Scientist: The target is a thioredoxin, a small redox protein, from the PVC group of bacteria. Where does the antibody Fv sit?

Colleague: On an exposed tryptophan and the loops and helix ends around it. All structures and binding changes here are computed predictions, not measurements.

Scientist: The target sequence is: MPGRIQEAGANEFDSIVASGVVLVDFWAQWCGPCLMQIPILEKVAQKWGDRVKFVKVNVDQNTSIAARHGIRSIPILLLYKDGRVVRQLVGVQSETALDSVLEAVTAAGS

The starting Fv, numbered sequentially along each chain, is: VH: EVKLEESGGGLVQPGGSMKLSCVASGFTSSDYHMNWVRQSPEKGLEWVAEIKLLTNSTVTYYAESVKGRFTISSDKSKRSVYLQMNNLRAEDTGIYFCSLLLKLSFYWGQGTLVTVSS VL: QAVVTQESALTTSPGETVTLTCRSSTGAGGDEGFDNWVQEKPDHLFTGLIGGTSYRIPGVPARFSGSLIGDKAALTITGAQTDDEAIYFCALKTITSTVFGGGTKLTVL

The two are predicted to dock like this:
Amino acid sequence: MPGRIQEAGANEFDSIVASGVVLVDFWAQWCGPCLMQIPILEKVAQKWGDRVKFVKVNVDQNTSIAARHGIRSIPILLLYKDGRVVRQLVGVQSETALDSVLEAVTAAGS
Amino acid sequence: EVKLEESGGGLVQPGGSMKLSCVASGFTSSDYHMNWVRQSPEKGLEWVAEIKLLTNSTVTYYAESVKGRFTISSDKSKRSVYLQMNNLRAEDTGIYFCSLLLKLSFYWGQGTLVTVSS
Amino acid sequence: QAVVTQESALTTSPGETVTLTCRSSTGAGGDEGFDNWVQEKPDHLFTGLIGGTSYRIPGVPARFSGSLIGDKAALTITGAQTDDEAIYFCALKTITSTVFGGGTKLTVL
Repeated sequence: MPGRIQEAGANEFDSIVASGVVLVDFWAQWCGPCLMQIPILEKVAQKWGDRVKFVKVNVDQNTSIAARHGIRSIPILLLYKDGRVVRQLVGVQSETALDSVLEAVTAAGS
Repeated sequence: EVKLEESGGGLVQPGGSMKLSCVASGFTSSDYHMNWVRQSPEKGLEWVAEIKLLTNSTVTYYAESVKGRFTISSDKSKRSVYLQMNNLRAEDTGIYFCSLLLKLSFYWGQGTLVTVSS
Repeated sequence: QAVVTQESALTTSPGETVTLTCRSSTGAGGDEGFDNWVQEKPDHLFTGLIGGTSYRIPGVPARFSGSLIGDKAALTITGAQTDDEAIYFCALKTITSTVFGGGTKLTVL
């Protein structure tokens, strides 16, 4: 849904990231900075939601997704374009940093 | 009030086996993590094993030093976690603590002493 | 496997502000995972202080705070008290493991 962060599990992850621009947030309940990242992403999703899908993946509930991507630290954001990872952002990202990355990726592909 | 109580420690010979228990109470969350951590004079605090008790899954992790010898398990209906320790070595000697993680909060028990000596 | 390094000992006085630090061998304490802080008092009494780098666990006095300073996690005690004399461990939590530092003995004179 535009302007909202979709929670994804193993059954739907691959289909979600297969097309378009998708920003994926890997998180867990024990990760304080991950919890701080979520409201920032909600703000960014309101701005970009018609052009970018926003997804979060709980790494405790989705160990296979985390393992497949070699995710060892969180928060980490993966930016997909048409099924391929084009950016990896480690640690908490500001709204300004996210705007810059999304502008670059959507401009390059359009 | 969260409370954790470990039991099952004692003296054991090298090569022997022992099972530790931990009962947790005073919380209502259906998803939580339990850990075993040990303390010795020589190594300080050393994480041993984790069990993540989730609505539809259970995930376990082990320190390299105990893989293949120790097994963490649970009885979620009793809010209990267990550590089966096999093929014990002198370096496994220490005070074993149970720890509960509820989101960002964690709690420790009082510990149970395990001594591996001939 | 990551190695977590802490000061071995620090001395402070009642009323002073003291900061304990925690660094992983990868240079990515907060980046590799997140740091929990636990206090040990005699006899092996462990009390959780800070979870998820900066979350003060309910019941922990407000003088304890957690943060990141550069590539290190920090535990700050603002207005140290004599009963804050203890050993403080940080623990780097990742998805699959936890690694403890060696602990900092804090003396309050």

Colleague: I'll mark antibody residues VH or VL; the rest are the target's. Initially, VH Leu101, VH Leu104, VL Phe34, VL Lys93 and VL Ile95 surround Trp30. VH Lys52 forms a salt bridge with Asp60, to which VH His33 hydrogen-bonds. The best design so far is the parent of each mutant.

Scientist: What does VL Asp31→Asn do in CDR-L1?

Colleague: Predicted affinity increases, making this the parent. The aspartate grazes Val90, while asparagine also brushes Pro75, Gly91 and Val92. A neutral amide may suit this largely nonpolar patch better than a charge.

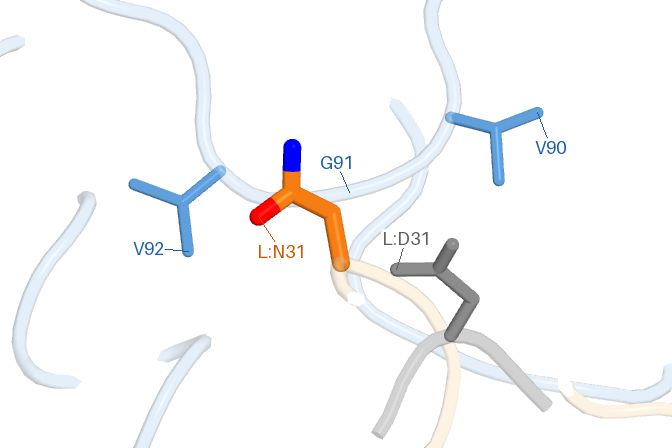
VL Asp31→Asn near Val90, Gly91 and Val92, with the old side chain gray, the new one orange and target residues blue. Only one of the repeated predictions is pictured each time, with dashes for its possible hydrogen bonds; the discussion ignores those that don't recur across predictions.

Scientist: And VL Gly52→Lys, in CDR-L2?

Colleague: It is predicted to bind far more weakly. Glycine lies lightly against Trp30, Gly32 and Pro33, possibly leaving no room for a long side chain. The mutant's placement is too uncertain to confirm that.

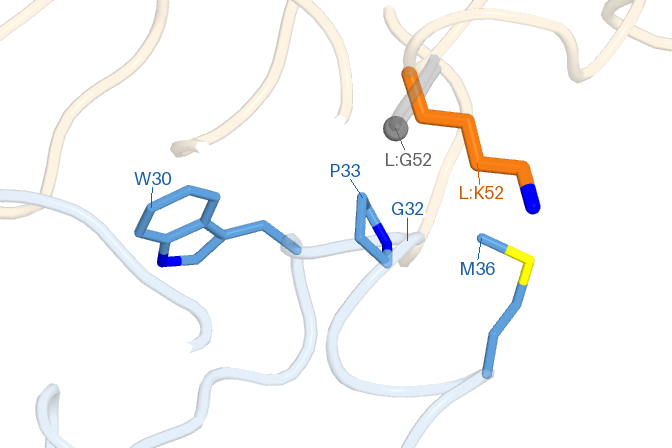
VL Gly52→Lys with Trp30, Gly32, Pro33 and Met36.

Scientist: What about VL Thr53→Met, next door?

Colleague: That mutant is predicted to bind more tightly and becomes the parent. Threonine just reaches Pro33 and methionine has no stable contact, so the contacts don't explain the gain.

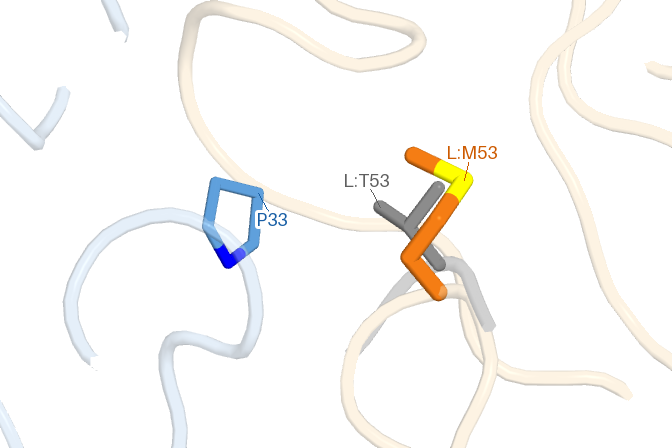
VL Thr53→Met beside Pro33.

Scientist: How does VH Leu54→Lys + VL Gly30→Phe + VL Glu32→Asp fare?

Colleague: Predicted affinity decreases sharply. In CDR-H2, lysine keeps leucine's contact with Gln61 but loses Asp60. Phenylalanine skims Pro33, which glycine did not, and aspartate trades glutamate's packing against Val90 for glancing contact with Ser73 and Ile74. Lost packing may matter, but no edit can be singled out.

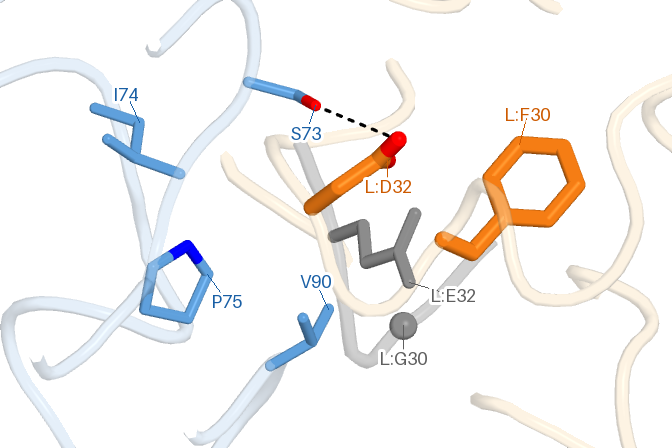
VL Gly30→Phe + VL Glu32→Asp with Ser73, Ile74, Pro75 and Val90.

Scientist: And VH Leu54→Met + VH Val59→Glu + VL Glu32→Asp?

Colleague: This combination is predicted to bind more weakly. Methionine retains Asp60 and Gln61, glutamate adds a hydrogen bond to valine's partner Thr63, and the VL Asn31 backbone bonds to Ser73. Aspartate again leaves Val90, making it a suspect, though it is never tried alone.

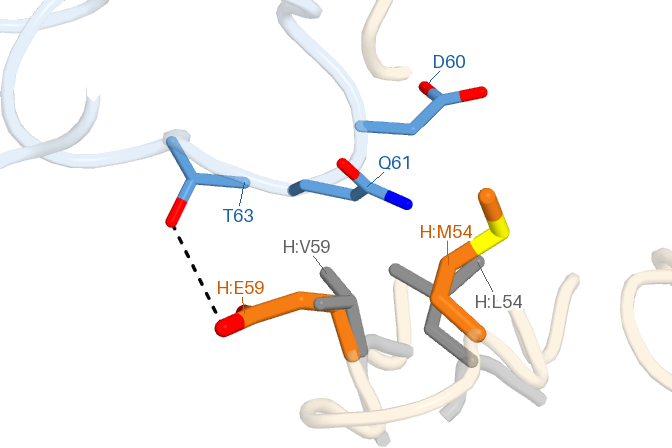
VH Leu54→Met + VH Val59→Glu with Asp60, Gln61 and Thr63.

Scientist: What happens with VL Glu32→Ile?

Colleague: Predicted affinity is about the same, so the parent stays. Isoleucine gives up Val90 without finding another partner, and VL Ile95 slips off Trp30. Losing Val90 therefore seems insufficient to explain the aspartate mutants.

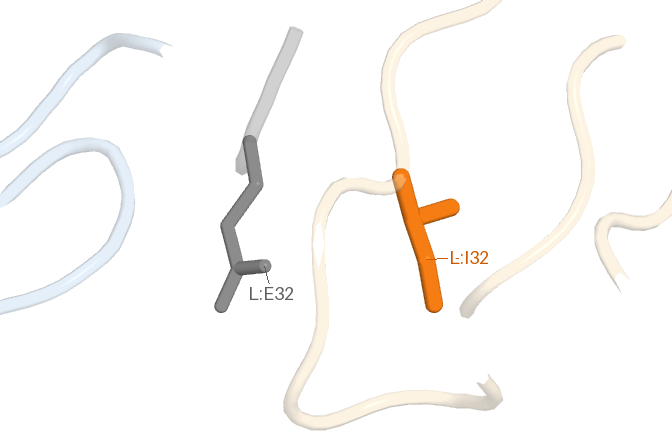
VL Glu32→Ile, with no target residue close enough to draw.

Scientist: And VL Thr94→Lys, in CDR-L3?

Colleague: The prediction is essentially unchanged. Either side chain only grazes Trp30 and Arg72, suggesting a peripheral position. The VL Glu32 backbone gains a hydrogen bond to Ser73, without evident benefit.

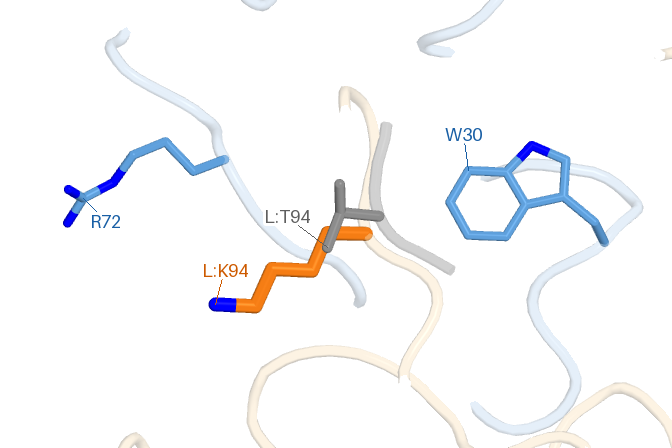
VL Thr94→Lys near Trp30 and Arg72.

Scientist: What does VH Leu54→Tyr do?

Colleague: It leaves predicted affinity about level. Tyrosine rests against Asp60 and Gln61 as leucine does and hydrogen-bonds to Asp60, but VH His33 loses its own bond there. The exchange may cancel out.

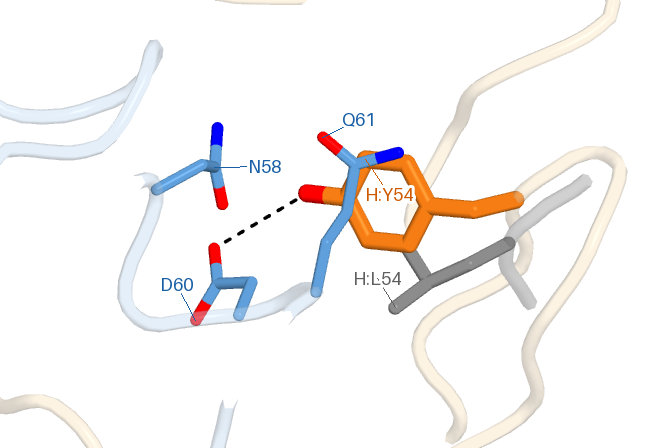
VH Leu54→Tyr with Asn58, Asp60 and Gln61.

Scientist: How about VH Leu101→Asn, in CDR-H3?

Colleague: Predicted affinity decreases. Leucine lies against Trp30, whereas asparagine makes no lasting target contact. The broad indole ring probably needs a nonpolar partner here.

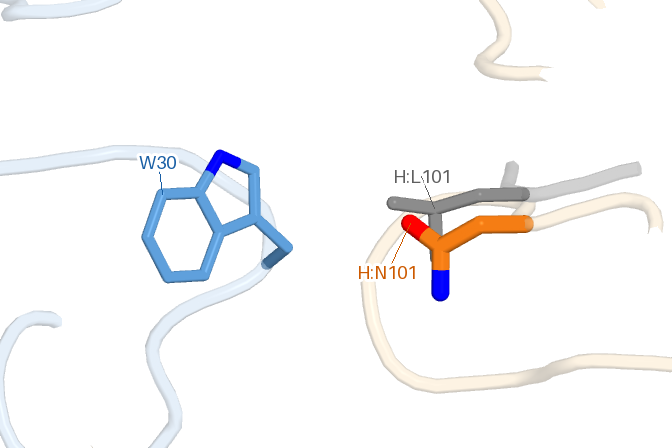
VH Leu101→Asn beside Trp30.

Scientist: And VH Asp31→Lys + VL Gly52→Ser + VL Thr94→Ser?

Colleague: The mutant is predicted to bind more weakly. VH Lys31 loses aspartate's faint contact with Gln61, and VL Ser94 still brushes Trp30 but not Arg72. VL Ser52 gains a hydrogen bond to the Gly32 backbone. Crowding there is plausible, but these edits can't be separated.

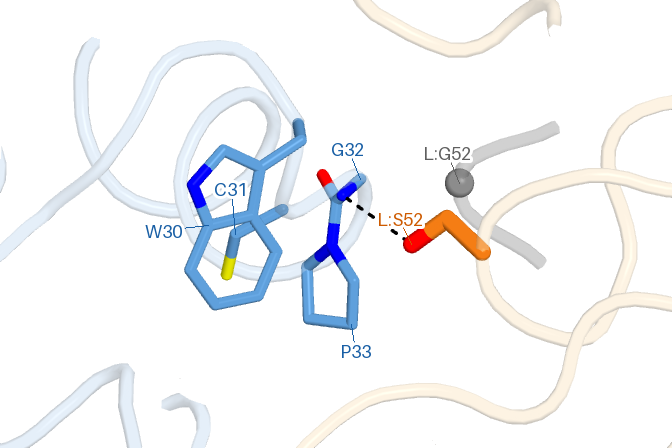
VL Gly52→Ser with Trp30, Cys31, Gly32 and Pro33.

Scientist: What about VH Ser57→Lys + VL Glu32→Val + VL Ile95→Val?

Colleague: Predicted affinity increases, and all three edits carry forward. Where serine had no firm contact, lysine lies along Gln61 and hydrogen-bonds to its backbone and to Thr63. VL Val32 leaves Val90 and skims Ile74 and Gly91.

VL Val95 keeps Val59, Ile71 and Arg72, swaps Trp30 for Ile74, and forms a backbone-to-backbone hydrogen bond with Arg72. VH His33 loses its bond to Asp60. Lysine's reach and a closer fit by the smaller valine could both help, though neither is isolated.

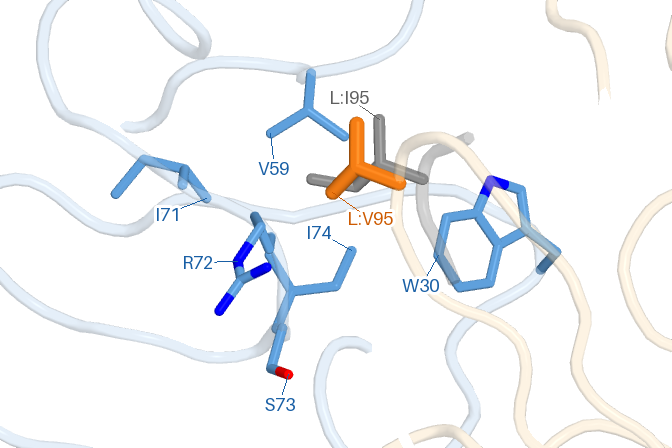
VL Ile95→Val with Trp30, Val59, Ile71, Arg72 and Ile74.

Scientist: How does VH Leu54→Phe compare?

Colleague: It is predicted to bind more weakly. Both residues contact Asp60, but VH Lys57 loses its packing against Gln61. The ring may disturb that neighbour while lacking tyrosine's hydroxyl to compensate.

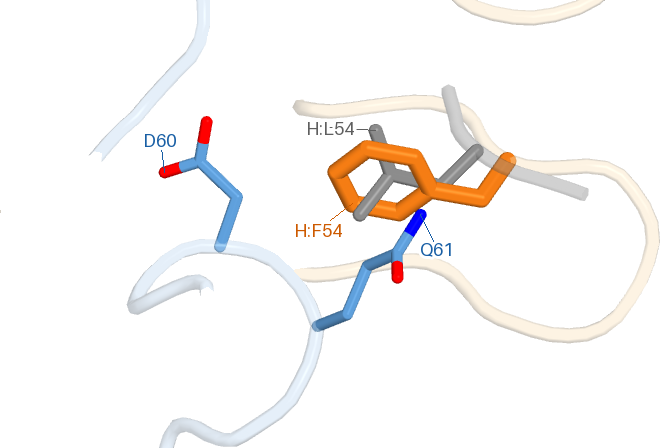
VH Leu54→Phe with Asp60 and Gln61.

Scientist: And VL Gly52→Gln?

Colleague: Predicted affinity decreases. Glutamine bonds to the Gly32 backbone and presses against Pro33, while VL Met53 gains Gly32 and Met36, and VH His33 gains Trp30. However, VH Lys57 loses its Thr63 bond and VH Lys103 leaves Gln29. Accommodating the side chain may shift the whole Fv.

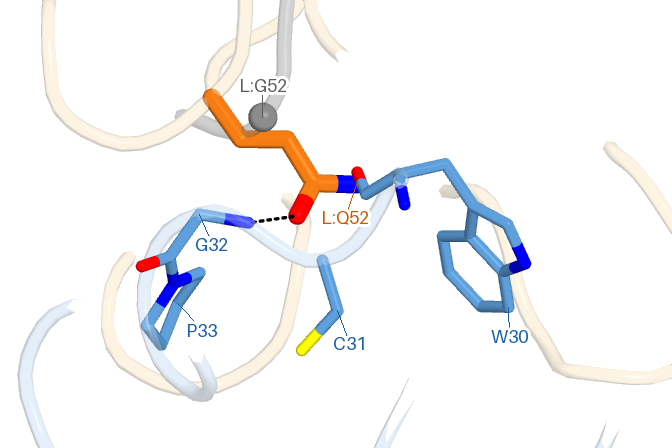
VL Gly52→Gln with Trp30, Cys31, Gly32 and Pro33.

Scientist: What does VL Gly30→Thr do?

Colleague: Predicted affinity hardly moves, and the edit is not kept. Neither residue engages the target consistently, so there seems little to gain or lose.

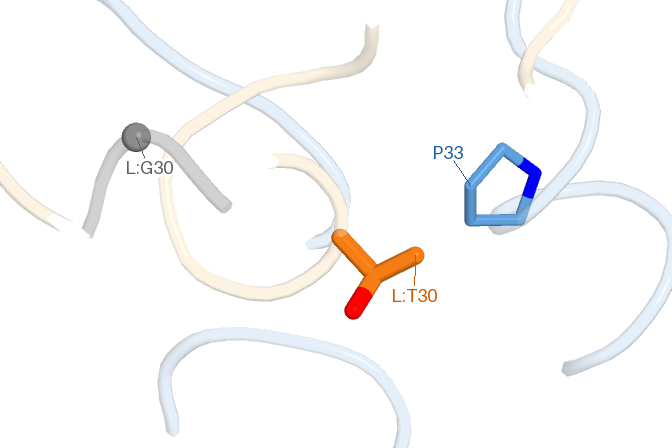
VL Gly30→Thr with Pro33.

Scientist: And VL Gly52→Asp?

Colleague: That is predicted to bind much more weakly. Aspartate bonds to the Gly32 backbone and VL Thr96 to Arg72, but VH Lys103 loses Gln29 and VH Leu104 loses Leu35. Positive, neutral and negative replacements all fare worse than glycine, suggesting that space is the main constraint.

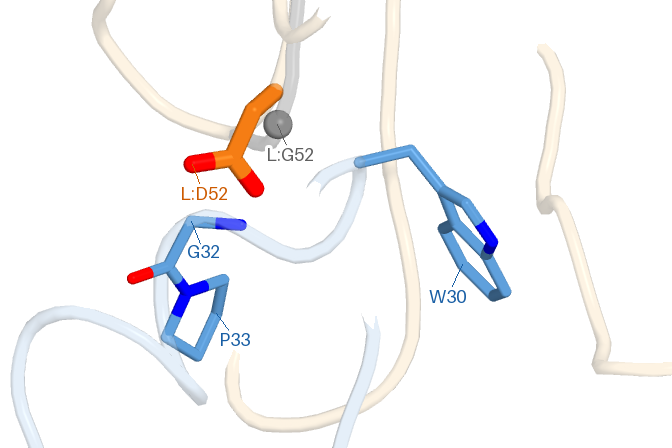
VL Gly52→Asp with Trp30, Gly32 and Pro33.

Scientist: What about VL Phe34→Val, in CDR-L1?

Colleague: The mutant is predicted to bind more tightly and becomes the parent. Phenylalanine has by now lost its initial hold on the target. Valine nestles against Trp30 and Cys31, and VL Gly52 gains a backbone-to-backbone hydrogen bond with Gly32. Less bulk may permit a closer approach.

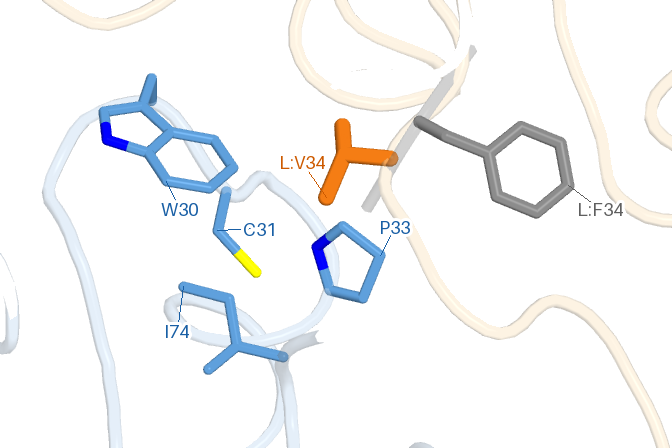
VL Phe34→Val with Trp30, Cys31, Pro33 and Ile74.

Scientist: And VH Phe106→Ser, in CDR-H3?

Colleague: No appreciable change is predicted, so phenylalanine stays. Neither residue has a persistent target contact, which probably explains the tolerance.

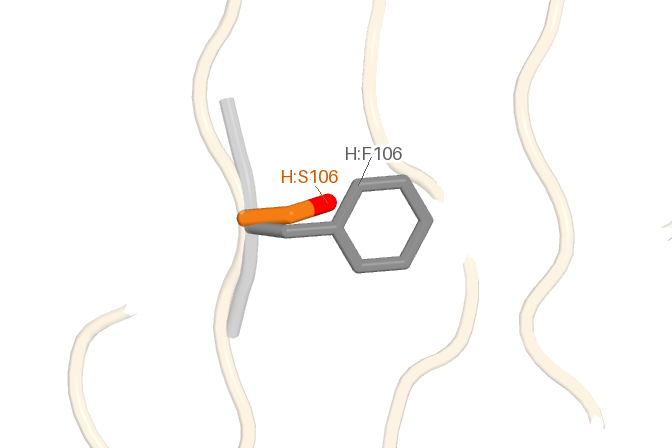
VH Phe106→Ser, with no target residue within drawing range.

Scientist: How does VH Lys52→Gln + VH Leu54→Tyr + VH Lys57→Leu fare?

Colleague: Predicted affinity decreases. Glutamine still touches Asp60 but cannot form the salt bridge, and VH Leu57 touches Gln61 without lysine's bond to its backbone. Tyrosine again bonds to Asp60. Since that edit alone made little difference in an earlier parent, losing the lysines is the likelier cause, though their shares are unknown.

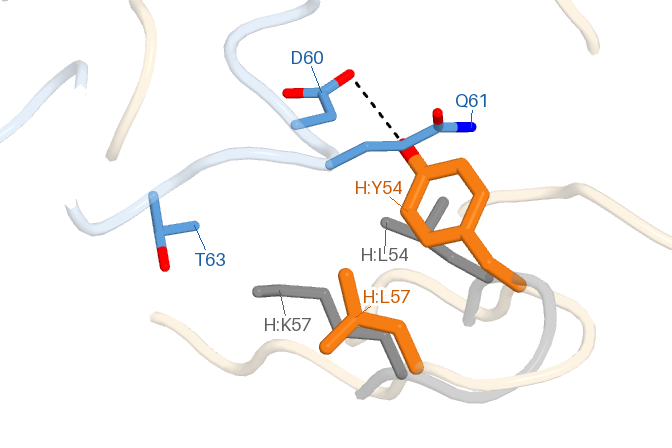
VH Leu54→Tyr + VH Lys57→Leu with Asp60, Gln61 and Thr63.

Scientist: Which design comes out best overall?

Colleague: The one carrying VH Ser57→Lys + VL Asp31→Asn + VL Glu32→Val + VL Phe34→Val + VL Thr53→Met + VL Ile95→Val. It is predicted to bind far more tightly than the start, with a confidently modelled interface. In it, VL Met53 rests against Pro33 and the VL Val32 backbone bonds to Ser73, while VH Lys57 bonds to Gln61 but no longer Thr63.

Its sequence is: VH: EVKLEESGGGLVQPGGSMKLSCVASGFTSSDYHMNWVRQSPEKGLEWVAEIKLLTNKTVTYYAESVKGRFTISSDKSKRSVYLQMNNLRAEDTGIYFCSLLLKLSFYWGQGTLVTVSS VL: QAVVTQESALTTSPGETVTLTCRSSTGAGGNVGVDNWVQEKPDHLFTGLIGGMSYRIPGVPARFSGSLIGDKAALTITGAQTDDEAIYFCALKTVTSTVFGGGTKLTVL

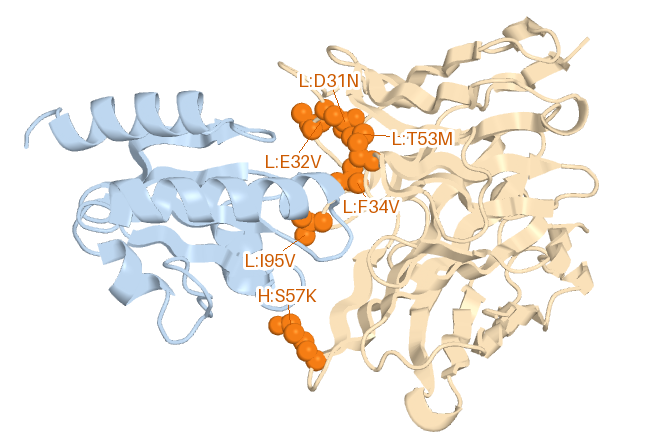
The final complex, with the target pale blue, the Fv pale orange and side chains that differ from the start as orange spheres.

Scientist: So what does this target want from a binder?

Colleague: The predictions favor nonpolar packing around Trp30, from VH Leu101, VH Leu104, a compact VL Val34 and probably the hydrocarbon stem of VL Lys93. VL Val95 fits against Val59, Ile71 and Arg72, and neutral asparagine is preferred to aspartate at VL 31.

Around Asp60 and Gln61, they favor VH Lys52 for its salt bridge and VH Lys57 for its reach and hydrogen bonding, with VH Leu54 alongside. At VL 52 they favor glycine, whose backbone can approach Gly32 closely.

Avoid a side chain at VL 52, a small polar residue at VH 101, phenylalanine at VH 54 or VL 34, and removing both CDR-H2 lysines. A new hydrogen bond is no guarantee of higher predicted affinity, especially when established contacts are lost elsewhere.